Target, a putative bacterial hydrolase: MQIETDTHTHTISSGHAYSSLAENVAAAKAAGIKLMAMTDHAPSMPGAPHLWHFGNLKVVPRIIDGVGVLRGVEANICHIDGEIDVPEKLVKQLDLVIGSLHEPIFAPNDEKTNTQALINAMKNGLVDVIGHPGNPNYPIDINAVVEAAAHYRVLIELNNSSFLGSRRGSHKNCLAIAEAARDSGTWITLGSDSHIAYTVGQFAECIDIIEQVQFPLERLVSTHAGKLLDFLAERGKTTMGEYHQLR

Starting binder, a 90-residue minibinder: MTEQQKKYAKIFKSLYKELTALARIAMMLGNDEENREILQEISSLKRALTQAVVNGFTDEEASELVLYVTEKMIEIIERLEKKIEELAKQ

All structures and binding effects described here were predicted by computation, and none was measured.

The first mutant changed Lys17 to Glu and Arg24 to Gln in the binder's first helix. Lys17 had formed a salt bridge with target Glu83, and Arg24 a hydrogen bond to the backbone of target Pro43. The predicted interaction lost much of its strength against the starting design, which remained the baseline. Gln24 bonded to the backbone of target Ser44 instead, while Glu17 put a negative charge beside Glu83. Repulsion was a plausible cause, though this pairing could not separate the replacements.

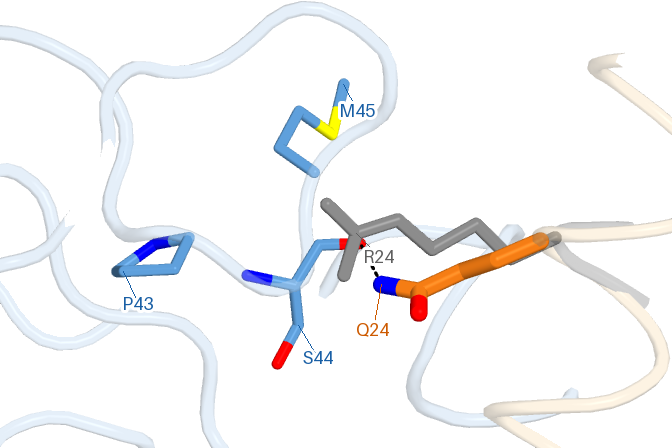
Arg24 to Gln near target Pro43, Ser44 and Met45, with the old side chain gray, the new one orange and target residues blue. The close-ups each come from a single predicted structure, whose polar contacts are dashed; some don't hold up in repeat predictions, and the text doesn't count them.

In the second helix, Ser43 to Gly was paired with Lys46 to Asp. Binder Ser43 had only grazed target Ala107, while Lys46 had hydrogen-bonded to the backbone of target Ile105. The pair seemed to hurt predicted binding badly. No reliable bound arrangement emerged, so new contacts could not be assigned. Aspartate cannot donate lysine's hydrogen bond and glycine tends to destabilize helices, so either might have contributed.

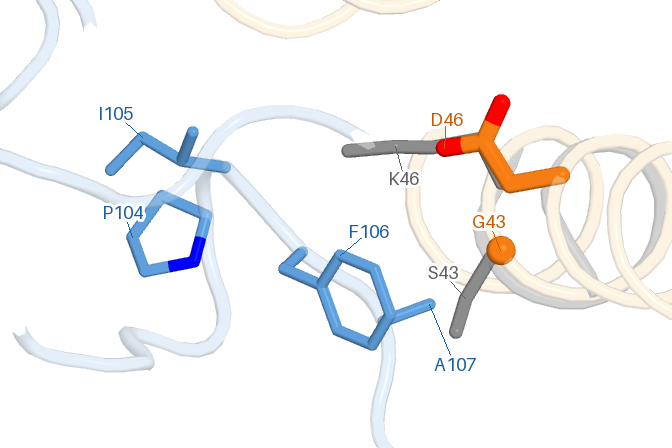
Lys46 to Asp and Ser43 to Gly beside target Pro104, Ile105, Phe106 and Ala107.

Lys17 to Gln put a neutral side chain in place of the salt bridge partner of target Glu83. The complex was predicted to be looser than with the baseline. Gln17 hardly reached Glu83, suggesting that a polar side chain without positive charge was not enough here.

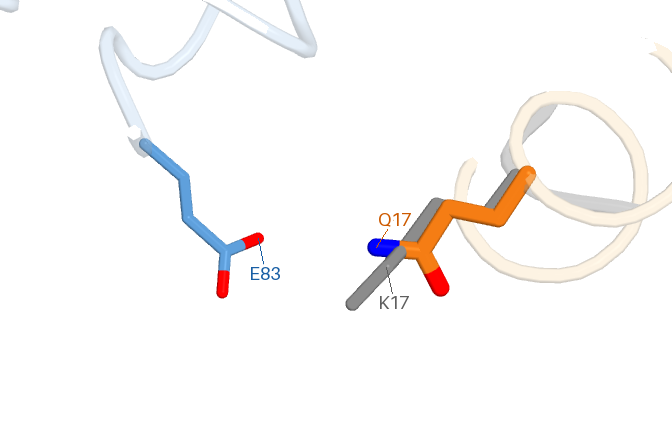
Lys17 to Gln beside target Glu83.

The next mutant combined Val53 to Ile in the second helix with Ile77 to Lys in the third. Val53 had rested against target Ile80, and Ile77 had no lasting contact with the target. This mutant was predicted to bind more tightly and became the baseline, carrying both replacements forward. Ile53 still lay against Ile80, and Lys77 stayed out of the interface. The larger isoleucine may have filled the hydrophobic contact better, but neither replacement was tried alone.

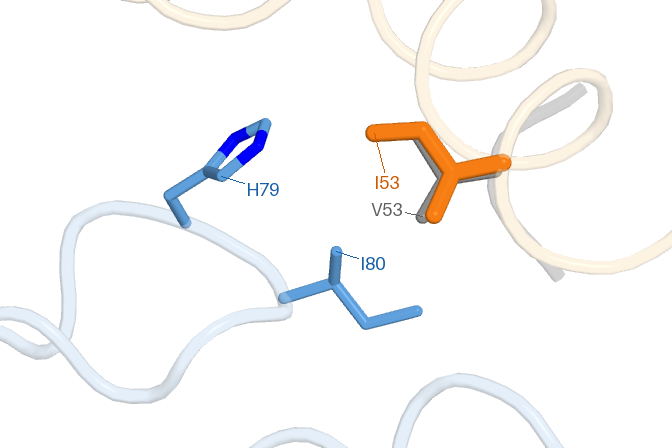
Val53 to Ile near target His79 and Ile80.

Lys13 to Tyr and Met27 to Trp came together in the first helix. Lys13 had lain against target His79, Asp81 and Glu83, forming salt bridges with the acids, while Met27 had touched target Pro46 and Pro104. The modelled interaction was far weaker than the baseline's. Trp27 kept the proline contacts. Tyr13 stayed against His79 and hydrogen-bonded to Glu83, but the salt bridges were gone. Lost charge pairing was a likely cause, although the bulk of tryptophan could also have mattered.

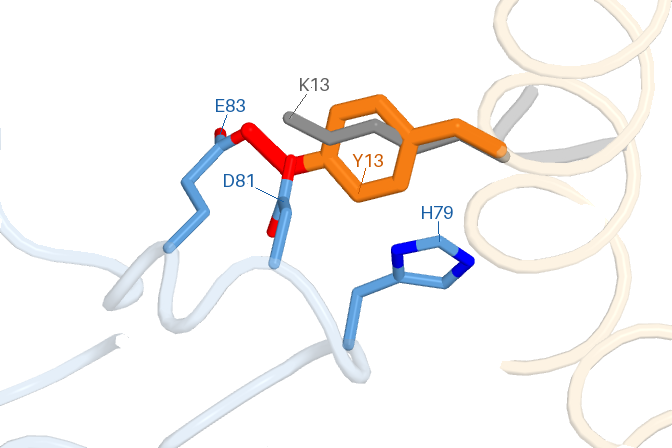
Lys13 to Tyr beside target His79, Asp81 and Glu83.

Leu49 to Met altered a second-helix residue that made no persistent contact with the target. It seemed not to matter for predicted binding, and the baseline was kept. Met49 also stayed clear of the target, which probably explained the indifference. Binder Gln51 lost its hydrogen bond to target Thr113 at no apparent cost.

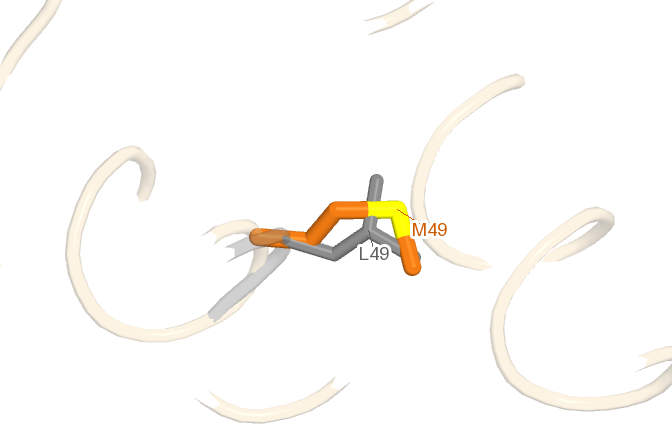
Leu49 to Met, with no target residue close enough to be drawn.

Tyr16 to Thr changed a first-helix residue that had leaned on target His79 and hydrogen-bonded to the backbone of target Ala107. The modelled complex was much looser than with the baseline. Thr16 merely brushed target Cys78. Binder Lys46 also lost its packing against Ala107, and binder Thr50 its hydrogen bond to target Asn109. Threonine has a hydroxyl too, but was apparently too short to span the gap that tyrosine had bridged.

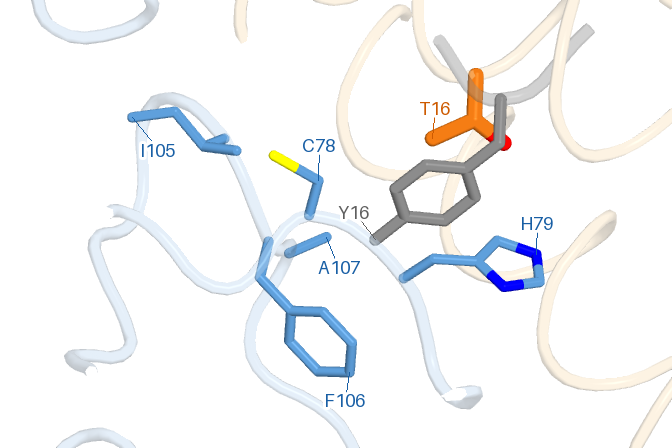
Tyr16 to Thr among target Cys78, His79, Ile105, Phe106 and Ala107.

Lys17 to Glu was then tried alone, at the salt bridge with target Glu83. Against the baseline, this mutant was expected to bind far more weakly. Glu17 again faced a like charge, and contacts from binder Lys46 to target Ala107 and from binder Gln51 to target Thr113 disappeared. Charge reversal was thus enough for a large predicted loss. Together with the milder glutamine result, this suggested that removing the attraction was costly and adding repulsion costlier.

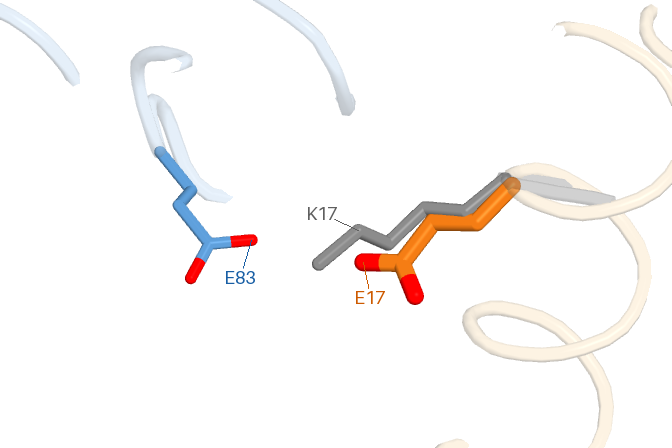
Lys17 to Glu beside target Glu83.

Ala23 to Tyr enlarged a first-helix residue that had scarcely touched target Pro104. The predicted interaction gained strength, and this mutant became the baseline. Tyr23 settled against Pro104, although binder Lys46 lost a hydrogen bond to that proline's backbone. Aromatic rings stack well on proline, and the added surface contact probably outweighed the lost bond.

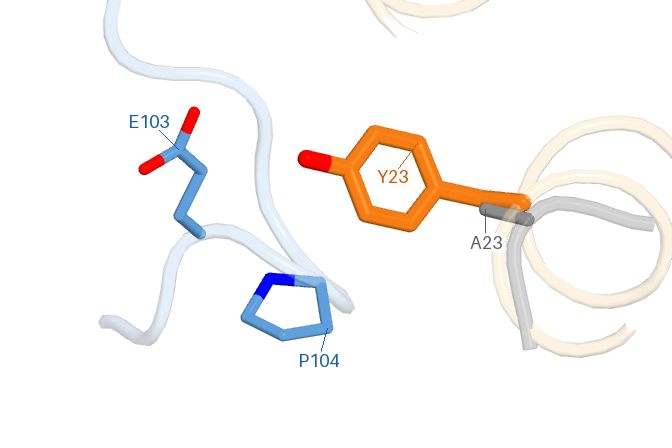
Ala23 to Tyr near target Glu103 and Pro104.

Lys13 to Arg was combined with Arg47 to Gln. Lys13 had touched target His79 and paired with target Asp81 and Glu83, while Arg47, in the second helix, had lain against target Asn109. The replacements seemed to hurt predicted binding. Arg13 kept His79 and Asp81 but lost the salt bridge to Glu83, as did binder Lys17. Gln47 hydrogen-bonded to the backbone of target Pro108. Arginine may have fitted the acidic patch less well despite its charge, though a contribution from Gln47 could not be excluded.

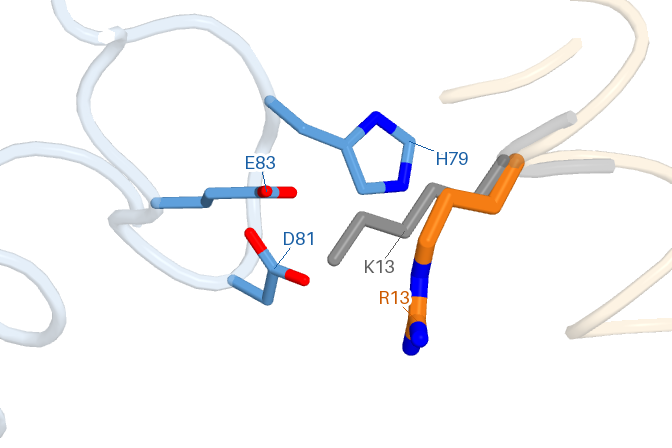
Lys13 to Arg beside target His79, Asp81 and Glu83.

Tyr16 to Thr was repeated on the baseline containing Tyr23, again replacing the ring that had met target His79 and the Ala107 backbone. The predicted complex was looser, though by less than before. Thr16 only skimmed target Cys78, and binder Thr50 again lost its bond to target Asn109. Binder Lys13 gained packing against target Glu83, and binder Lys46 regained its bond to the Pro104 backbone. These contacts may have softened the loss of tyrosine's reach.

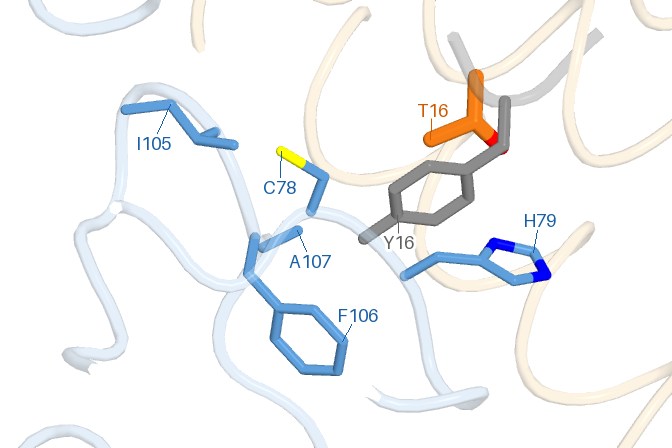
Tyr16 to Thr with target Cys78, His79, Ile105, Phe106 and Ala107.

Leu22 to Trp changed a first-helix residue with no sustained target contact. Mutant and baseline were predicted to bind about equally, so the baseline stayed. Trp22 did not engage the target either, although the backbone of binder Arg47 gained a hydrogen bond to target Asn109. Extra bulk apparently offered little where it did not meet the target.

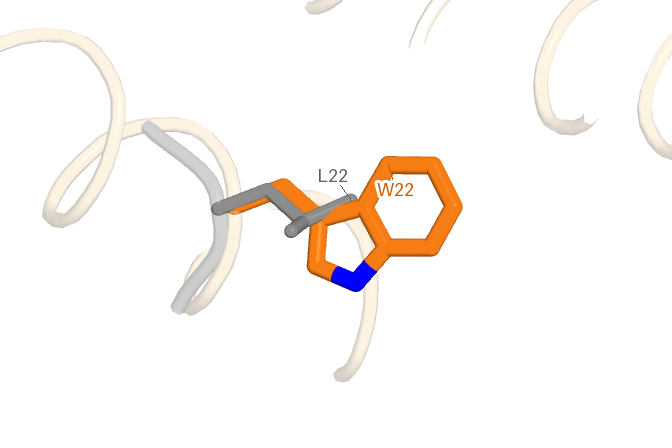
Leu22 to Trp, with no target residue near enough to appear.

Thr50 to Ala shortened a second-helix residue that had pressed against target Ile80 and hydrogen-bonded to target Asn109. The computed interaction gained strength, making this mutant the baseline. Ala50 only lightly touched target Ile80, Asn109 and Thr113, but the backbone of binder Arg47 bonded to Asn109, and binder Asn55 to target Lys112. The Arg47 bond had also appeared with Trp22 without benefit, so it was unlikely to be the whole explanation. Alanine favors helices, and its small size may have let this one sit more comfortably against the target.

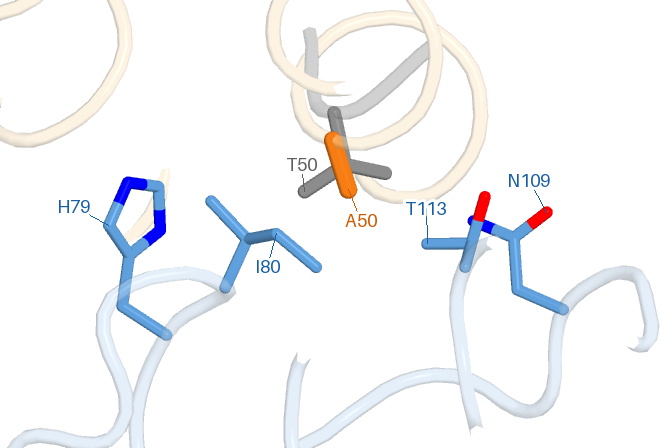
Thr50 to Ala near target His79, Ile80, Asn109 and Thr113.

Lys46 to Leu put a hydrophobic side chain where lysine had hydrogen-bonded to the backbone of target Ile105. It seemed to hurt predicted binding severely. Leu46 rested on target Ala107, and binder Arg24 gained packing against target Ser44. However, binder Tyr16 lost its bond to the Ala107 backbone, and binder Met27 its contact with target Pro104. As with the earlier aspartate, the lack of a long hydrogen-bond donor may have unsettled the fit to this loop.

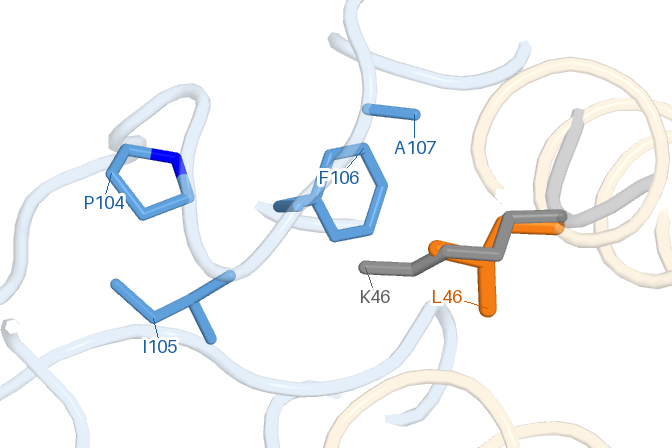
Lys46 to Leu beside target Pro104, Ile105, Phe106 and Ala107.

Gln51 to Ile and Ile53 to Leu were made together in the second helix. Gln51 had hydrogen-bonded to target Asn109 and Asp110, and Ile53 had sat against target Ile80. The modelled complex was much looser than with the baseline. Its geometry was too uncertain to show new contacts. Isoleucine could not supply glutamine's hydrogen bonds, and leucine's different branching might have suited Ile80 poorly, but the effects were not separated.

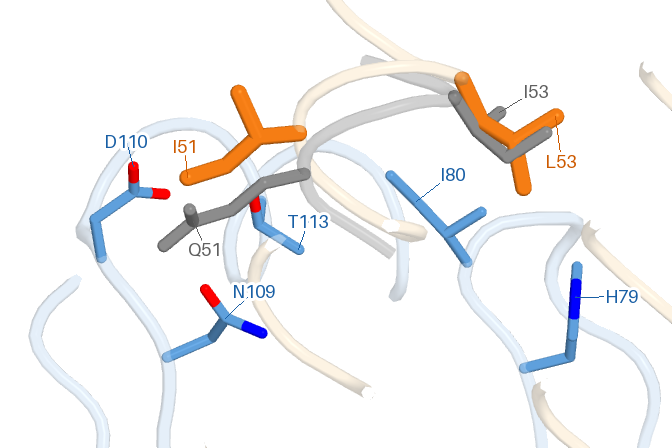
Gln51 to Ile and Ile53 to Leu near target His79, Ile80, Asn109, Asp110 and Thr113.

The best design carried Ala23 to Tyr, Thr50 to Ala, Val53 to Ile and Ile77 to Lys. Its interface was modelled with confidence, and it was predicted to bind far better than the starting design.

Final binder: MTEQQKKYAKIFKSLYKELTALYRIAMMLGNDEENREILQEISSLKRALAQAIVNGFTDEEASELVLYVTEKMIEIKERLEKKIEELAKQ

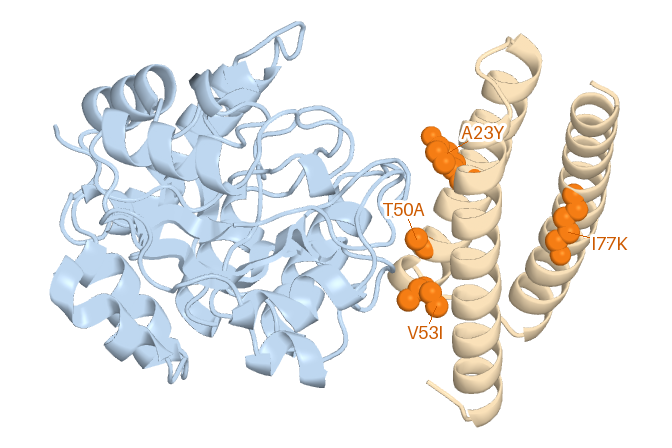
The whole final complex, with the target pale blue, the binder pale orange and side chains that differ from the start as orange spheres.

For this largely loop-built target site, the predictions favored lysines at binder positions 13 and 17, facing target Asp81 and Glu83, with the clearest evidence at 17. They favored tyrosine at 16 to span target His79 and the Ala107 backbone, tyrosine at 23 against target Pro104, and a long donor, lysine, at 46 for the target Ile105 backbone. Small alanine was preferred to threonine at 50. Less certainly, since they were changed only in pairs, isoleucine suited 53 against target Ile80, and glutamine suited 51 beside target Asn109 and Asp110. Binder Thr20, Arg24, Met27, Arg47, Val54 and Asn55 completed the modelled interface, but none was tested alone.

The predictions argued against losing or reversing the positive charge near target Glu83, shortening binder Tyr16, or trading hydrogen-bond donors to the target's loops for hydrophobic side chains. Replacements at binder positions 22 and 49, which did not engage the target, brought no predicted gain.